The target is the small ribosomal subunit protein bS6 from Pseudomonadota: MRHYEIVFLVHPDQSEQVPAMIDRYKATVESNGGKVHRLEDWGRRQLAYPINKIHKAHYVLLNVECDQAVRDEIETAFRFNDAVIRSLILKRDEAVTDMSALAKAKNDEDAAEKKSAAERASKERAIAAQEARAKEAAEQAKEASPATDDNPDAADAAPAE

The starting design is a minibinder of 84 residues: GKEEKLAMKYELFVAIEFAEVHPEVLEAKNPEDVSVIDNLGEPSVSGEEKKSKEFKEAFNIAKKAFKSGKSGKEVKKLIDDFFQ

The two are predicted to dock like this:
Amino acid sequence: MRHYEIVFLVHPDQSEQVPAMIDRYKATVESNGGKVHRLEDWGRRQLAYPINKIHKAHYVLLNVECDQAVRDEIETAFRFNDAVIRSLILKRDEAVTDMSALAKAKNDEDAAEKKSAAERASKERAIAAQEARAKEAAEQAKEASPATDDNPDAADAAPAE
Amino acid sequence: GKEEKLAMKYELFVAIEFAEVHPEVLEAKNPEDVSVIDNLGEPSVSGEEKKSKEFKEAFNIAKKAFKSGKSGKEVKKLIDDFFQ
């Protein structure tokens, strides 16, 4: 058993097939006694350069433990799958289980966005509560105020009957 | 010849593009441990599957340049110049 790191790019028009592709490759590794140590679906990403007029691709990262026959089977599957536009297979000395730098950065960005959205929602609720309290205080002051100075004239001047 | 140098350069450009997203790709100890497939390029009749000394030199240039903080574009320029 050896350790391999695999990155493959799927044509953006075939992005919906990626879950099925991952399942097949994972099954190929596991049914032959291997293990998948890391699996990251990076989604559609902008390419650094257009490749044959394609500007985005769906990226997938896998770290697997398998023998060379299984590795060669996966490589062959990439070569004959029209949806896979590029792939890279790298031999590693050991299993890699740690989250990639790209996946960690995305998680940190998503967490910051959720925190900012929660802060906006909390601020909006506080403003609404402040406005409701101010409205209630004004209504109470209005009821108390008319009873002090202009009681009879104010009642006559506003005959909303 | 020129065709052979272009094939090596193109293969390295693909590896460099992977390295921009996943720098661990260029941390390989041996250039022969890296296998790249490009299904979108124009068909090549070349059977250059061996890693030449020139390829290994260029790979190490790219590796060092990424470690020094150069961008993928800067690294591709260095490789382009190497195969001039």

The site spans the face and edge of the target's β-sheet. The binder's first two helices lie over the face, around target Val7, Leu9, Trp42 and Leu88, and the first also passes the target loop carrying Tyr49. A binder strand pairs with the sheet's edge, where backbone hydrogen bonds extend from target Ile85 to Lys91. Every structure and outcome described here is a computational prediction, not a measurement. Each candidate is compared with the template, the best design up to that point.

The first candidate, E17S, ranks about level with the starting design. In the binder's first helix, Glu17 rests against target Tyr49 and forms a salt bridge with target Arg86. Serine gives up the bridge but stays against Tyr49 and hydrogen-bonds to it, which may be an even trade. The template is unchanged.

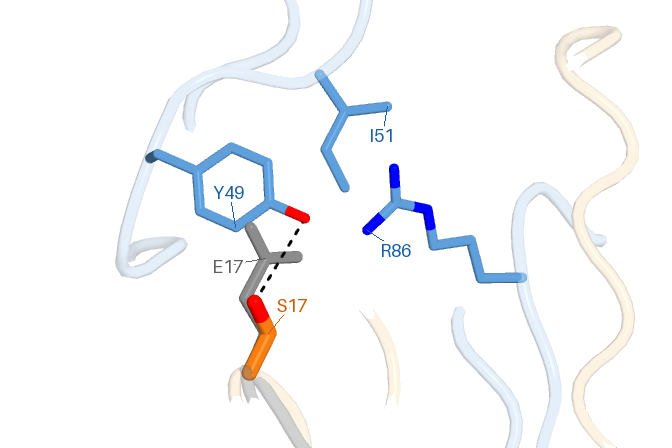
E17S, with the old side chain in gray, the new one in orange, and target Tyr49, Ile51 and Arg86 in blue. Throughout, dashed lines are the polar contacts of just the one model drawn; the text goes by what most predictions agree on, which may be fewer bonds.

At the same position, E17Q ranks far better. Glutamine also forgoes the salt bridge, but it nestles among target Leu47, Tyr49 and Ile51 and hydrogen-bonds to the backbone of Ala48 and Tyr49. Binder Phe13 and Glu20 gain contacts with the same loop. An amide can donate hydrogen bonds where a carboxylate cannot, which probably suits this stretch of backbone. This candidate becomes the template.

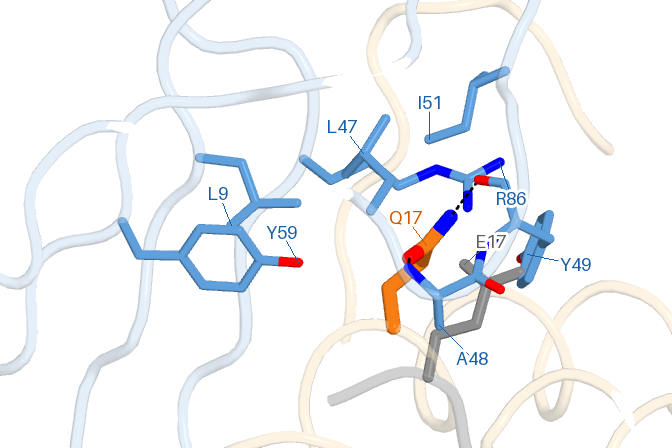
E17Q beside target Leu47, Ala48, Tyr49, Ile51 and Arg86.

The swap H22V leaves the ranking essentially unchanged. His22, in the loop after the binder's first helix, hydrogen-bonds to target Glu5 and touches Trp42 and Leu61. Valine exchanges these for contact with target Leu88, suggesting that the histidine's interactions are replaceable. The template keeps His22.

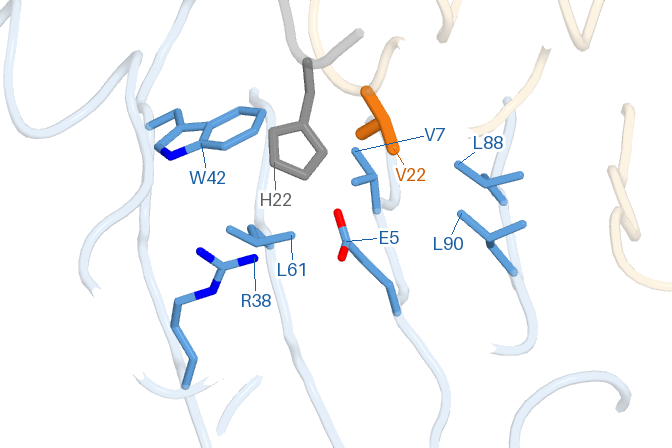
H22V among target Glu5, Trp42, Leu61 and Leu88.

With E24Y, in the binder's second helix, the design ranks far worse. Glu24 makes a backbone hydrogen bond to target Arg92, while tyrosine lies against Leu90 and Arg92 and also bonds to the latter. Elsewhere, binder His22 parts from target Leu61, and binder Val34 from target Leu88. The large ring may disturb the surrounding fit, and it is not kept.

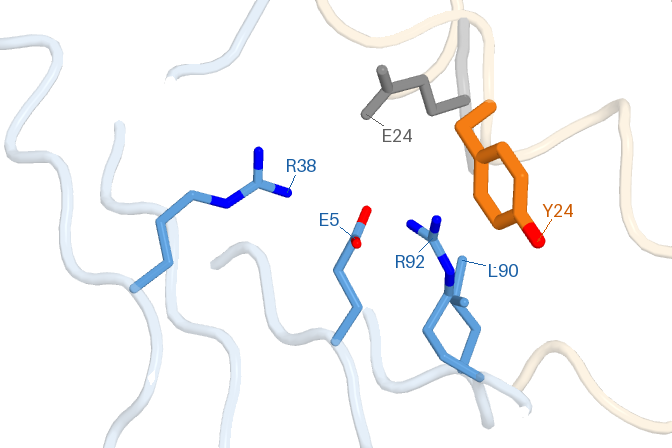
E24Y near target Glu5, Arg38, Leu90 and Arg92.

Back in the first helix, F18L ranks far worse than the template. Binder Phe18 spreads across target Val7, Leu9, Arg86, Ser87 and Leu88. Leucine retains part of that patch and reaches Tyr59, but no longer meets Arg86 or Ser87. A broad, flat ring seems to cover this sheet better than a smaller branched side chain.

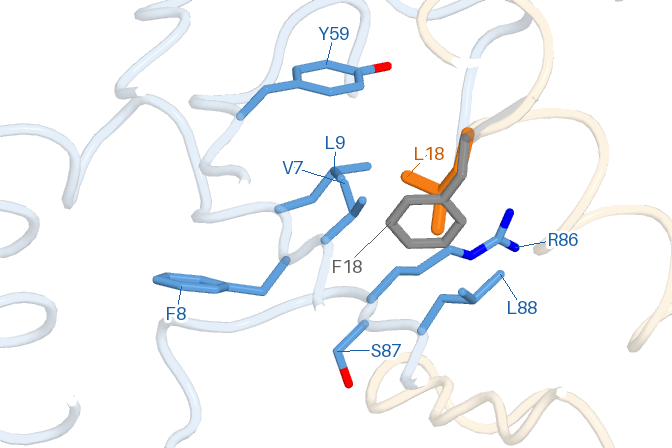
F18L over target Val7, Leu9, Tyr59, Arg86, Ser87 and Leu88.

On the binder's strand, I37D makes no appreciable difference to the ranking. Ile37 leans on Glu75, Phe78 and Arg79 of a target helix. Of these, aspartate keeps only Arg79, but adds a salt bridge to it, and the backbone pairing with target Ser87 survives. Charge attraction plausibly offsets the lost packing. Ile37 stays in the template.

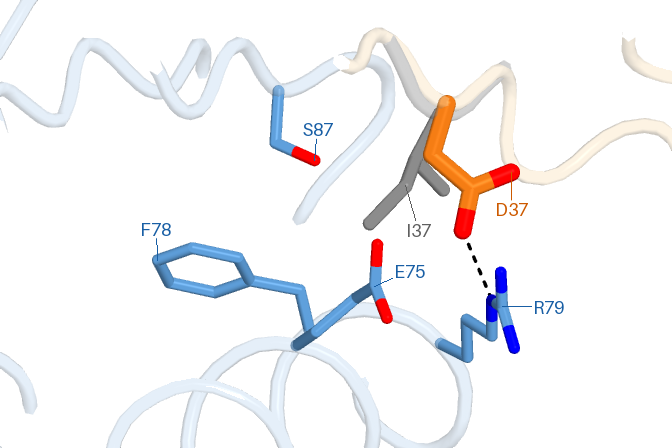
I37D with target Glu75, Phe78, Arg79 and Ser87.

The candidate carrying L40N ranks better. Leu40, in the loop after the binder's strand, sits against target Ile51 and Ile85, whereas asparagine only grazes Asn52 and Ile85. The hydrogen bond from binder Ser35 to target Glu75 also disappears, so the contacts do not explain the gain. Asn40 joins Gln17 in the template.

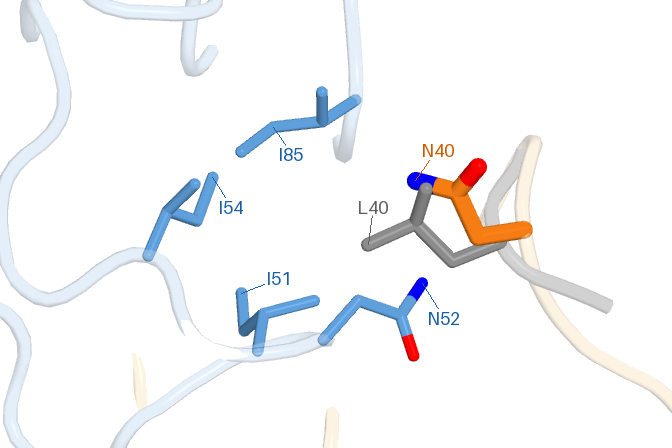
L40N next to target Ile51, Asn52, Ile54 and Ile85.

Made together, V25F and I37T rank worse. Binder Val25 touches target Leu88, and phenylalanine extends that reach to Glu5, Val7 and Leu90. Thr37 adds hydrogen bonds to target Ser87 but loses isoleucine's contact with Phe78, and binder Glu24 loses its backbone bond to target Arg92. Crowding at the second helix is possible, although the cost cannot be assigned to either swap. Both are dropped.

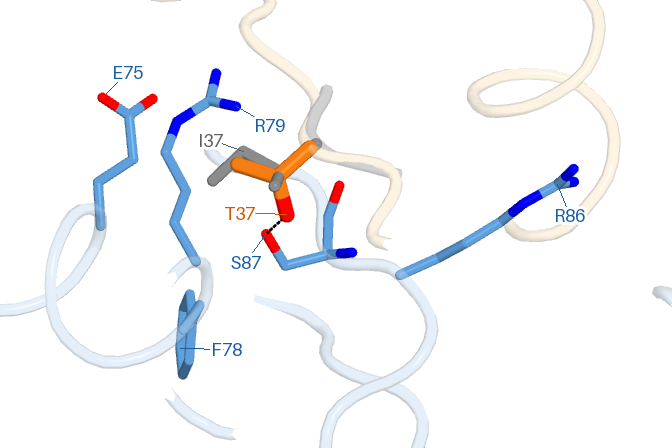
I37T alongside target Glu75, Phe78, Arg79 and Ser87.

Lengthening an acid on the binder's strand, D38E, gives a candidate that ranks worse. Asp38 forms a salt bridge with target Arg86; glutamate still touches the arginine but loses the bridge. Neighbouring binder Asn39 also loses its hydrogen bond to the backbone of target Phe78. Since the charge is the same, side-chain length is the likely cause.

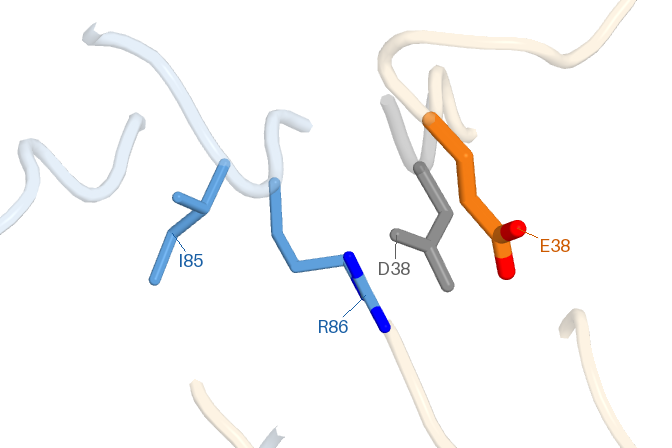
D38E beside target Ile85 and Arg86.

Q17E restores the starting residue and ranks far worse. The salt bridge to target Arg86 returns, but glutamine's hydrogen bonds to the target loop backbone vanish, along with its packing against Leu47 and Ile51. Binder Phe13 and Glu20 let go of the loop too. This supports the inference that holding the loop is worth more here than pairing charges.

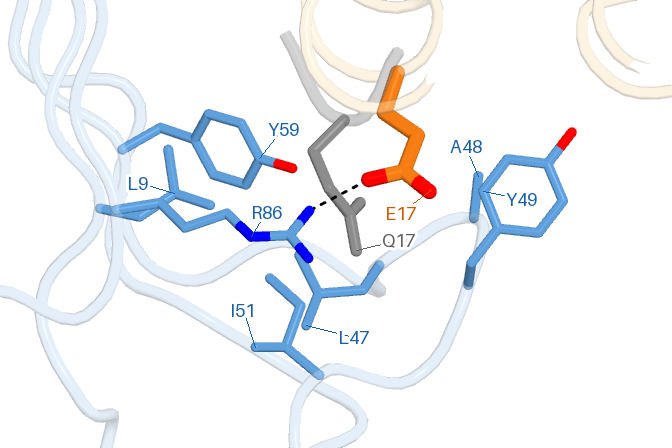
Q17E with target Leu47, Ala48, Tyr49, Ile51 and Arg86.

The pair E24W and V25R, both in the second helix, ranks far worse. In the template, these binder positions supply a backbone hydrogen bond to target Arg92 and nonpolar contact with target Leu88. The altered binder cannot be placed reliably, so there are no new contacts to interpret. Added bulk, a charge on a hydrophobic patch, or both could be responsible.

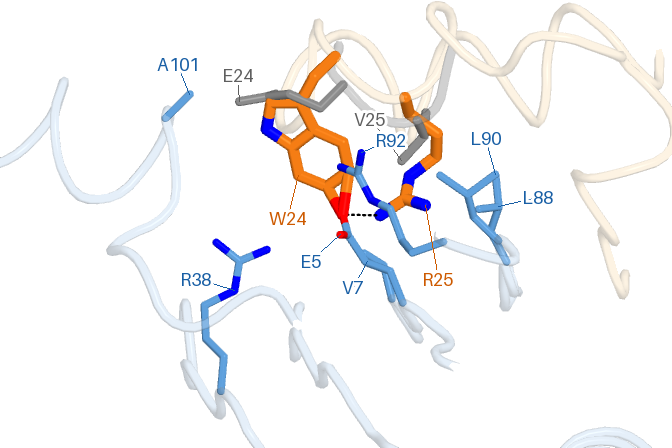
E24W and V25R with target Glu5, Arg38, Leu88, Leu90 and Arg92.

When E20W is made in the first helix, the candidate ranks far worse. Binder Glu20 touches target Ala48, and tryptophan covers Gln46 and Leu47 as well. Other contacts appear, but binder Val21 separates from target Trp42. The bulky ring may shift the helix on the sheet, though the contacts alone do not settle this.

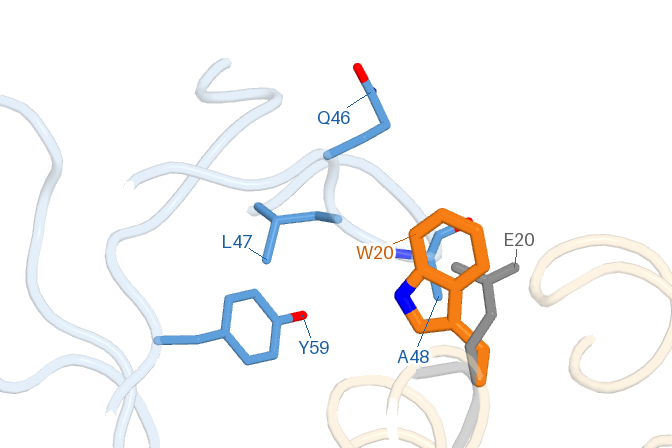
E20W near target Gln46, Leu47, Ala48 and Tyr59.

F18L, now tried on the template containing Asn40, again ranks far worse. Leucine reaches target Tyr59 but gives up the ring's contacts with target Phe8, Arg86 and Ser87. The same result in two backgrounds strengthens the case for phenylalanine.

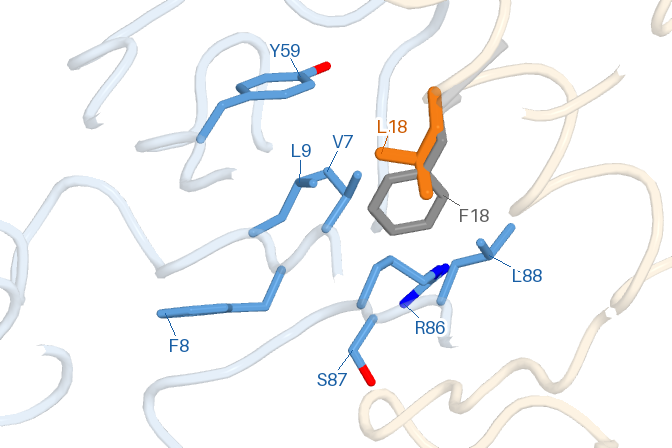
F18L against target Val7, Phe8, Leu9, Tyr59, Arg86 and Ser87.

Combining F18S with K76R yields a design that ranks far worse. In the template, binder Phe18 covers the sheet and Lys76, in the fourth helix, rests on target Tyr49. No dependable arrangement of the new complex emerges. Loss of the ring is a reasonable suspect given F18L, but neither of these swaps is tested alone.

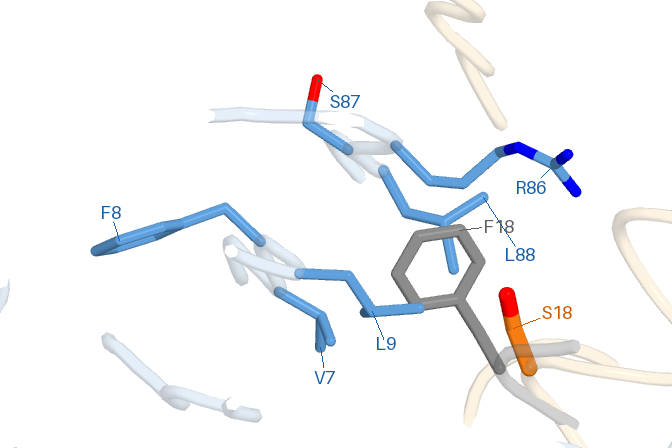
F18S with target Val7, Phe8, Leu9, Arg86 and Leu88.

A candidate with A15I in the first helix and V34I on the strand ranks far better. Binder position 15 only brushes target Leu88 before and after, while position 34 stays packed against it. Elsewhere, binder Glu24 gains a salt bridge with target Arg38 and binder Ala28 meets target Leu90, although Gln17 leaves target Ile51. The larger side chains may fill space between the binder's helix and strand, but their contributions cannot be separated. Both are kept.

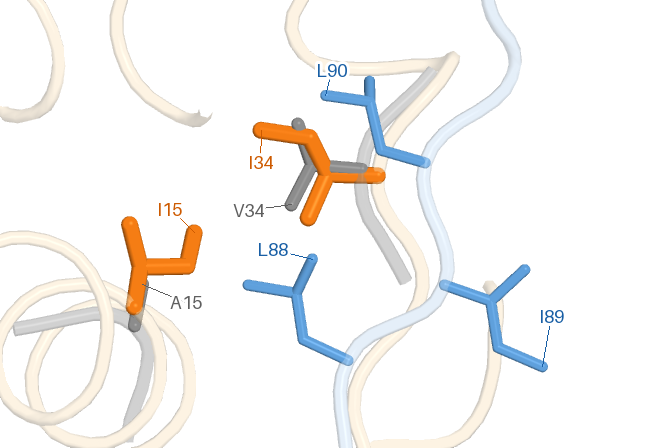
A15I and V34I near target Leu88, Ile89 and Leu90.

The best design overall carries A15I, E17Q, V34I and L40N, ranks far better than the start, and has a confidently predicted interface: GKEEKLAMKYELFVIIQFAEVHPEVLEAKNPEDISVIDNNGEPSVSGEEKKSKEFKEAFNIAKKAFKSGKSGKEVKKLIDDFFQ

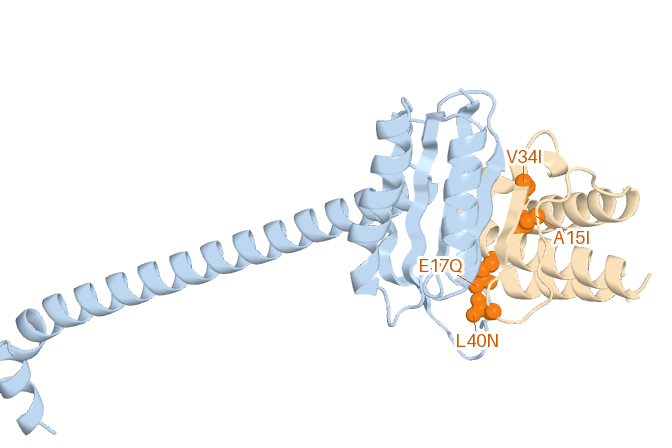
The whole final complex, with the target in pale blue, the binder in pale orange, and side chains that differ from the start as orange spheres.

For this target, the predictions favor a binder that covers the sheet face, pairs with its edge and holds the Tyr49 loop. On the face, they favor an aromatic Phe18 among the smaller nonpolar Val14, Val21 and Val25, with isoleucines at binder positions 15 and 34 supported as a pair. At the edge, binder residues 33 to 39 supply backbone pairing, and the short acid Asp38 meets target Arg86. For the loop, the neutral amide of binder Gln17 is preferred to glutamate or serine. Asparagine outranks leucine at binder position 40, while positions 22 and 37 tolerate valine and aspartate, respectively.

The predictions argue against shrinking binder Phe18, lengthening Asp38, placing an acid at position 17, or putting large aromatic rings at positions 20 and 24, even where those rings touch more of the target.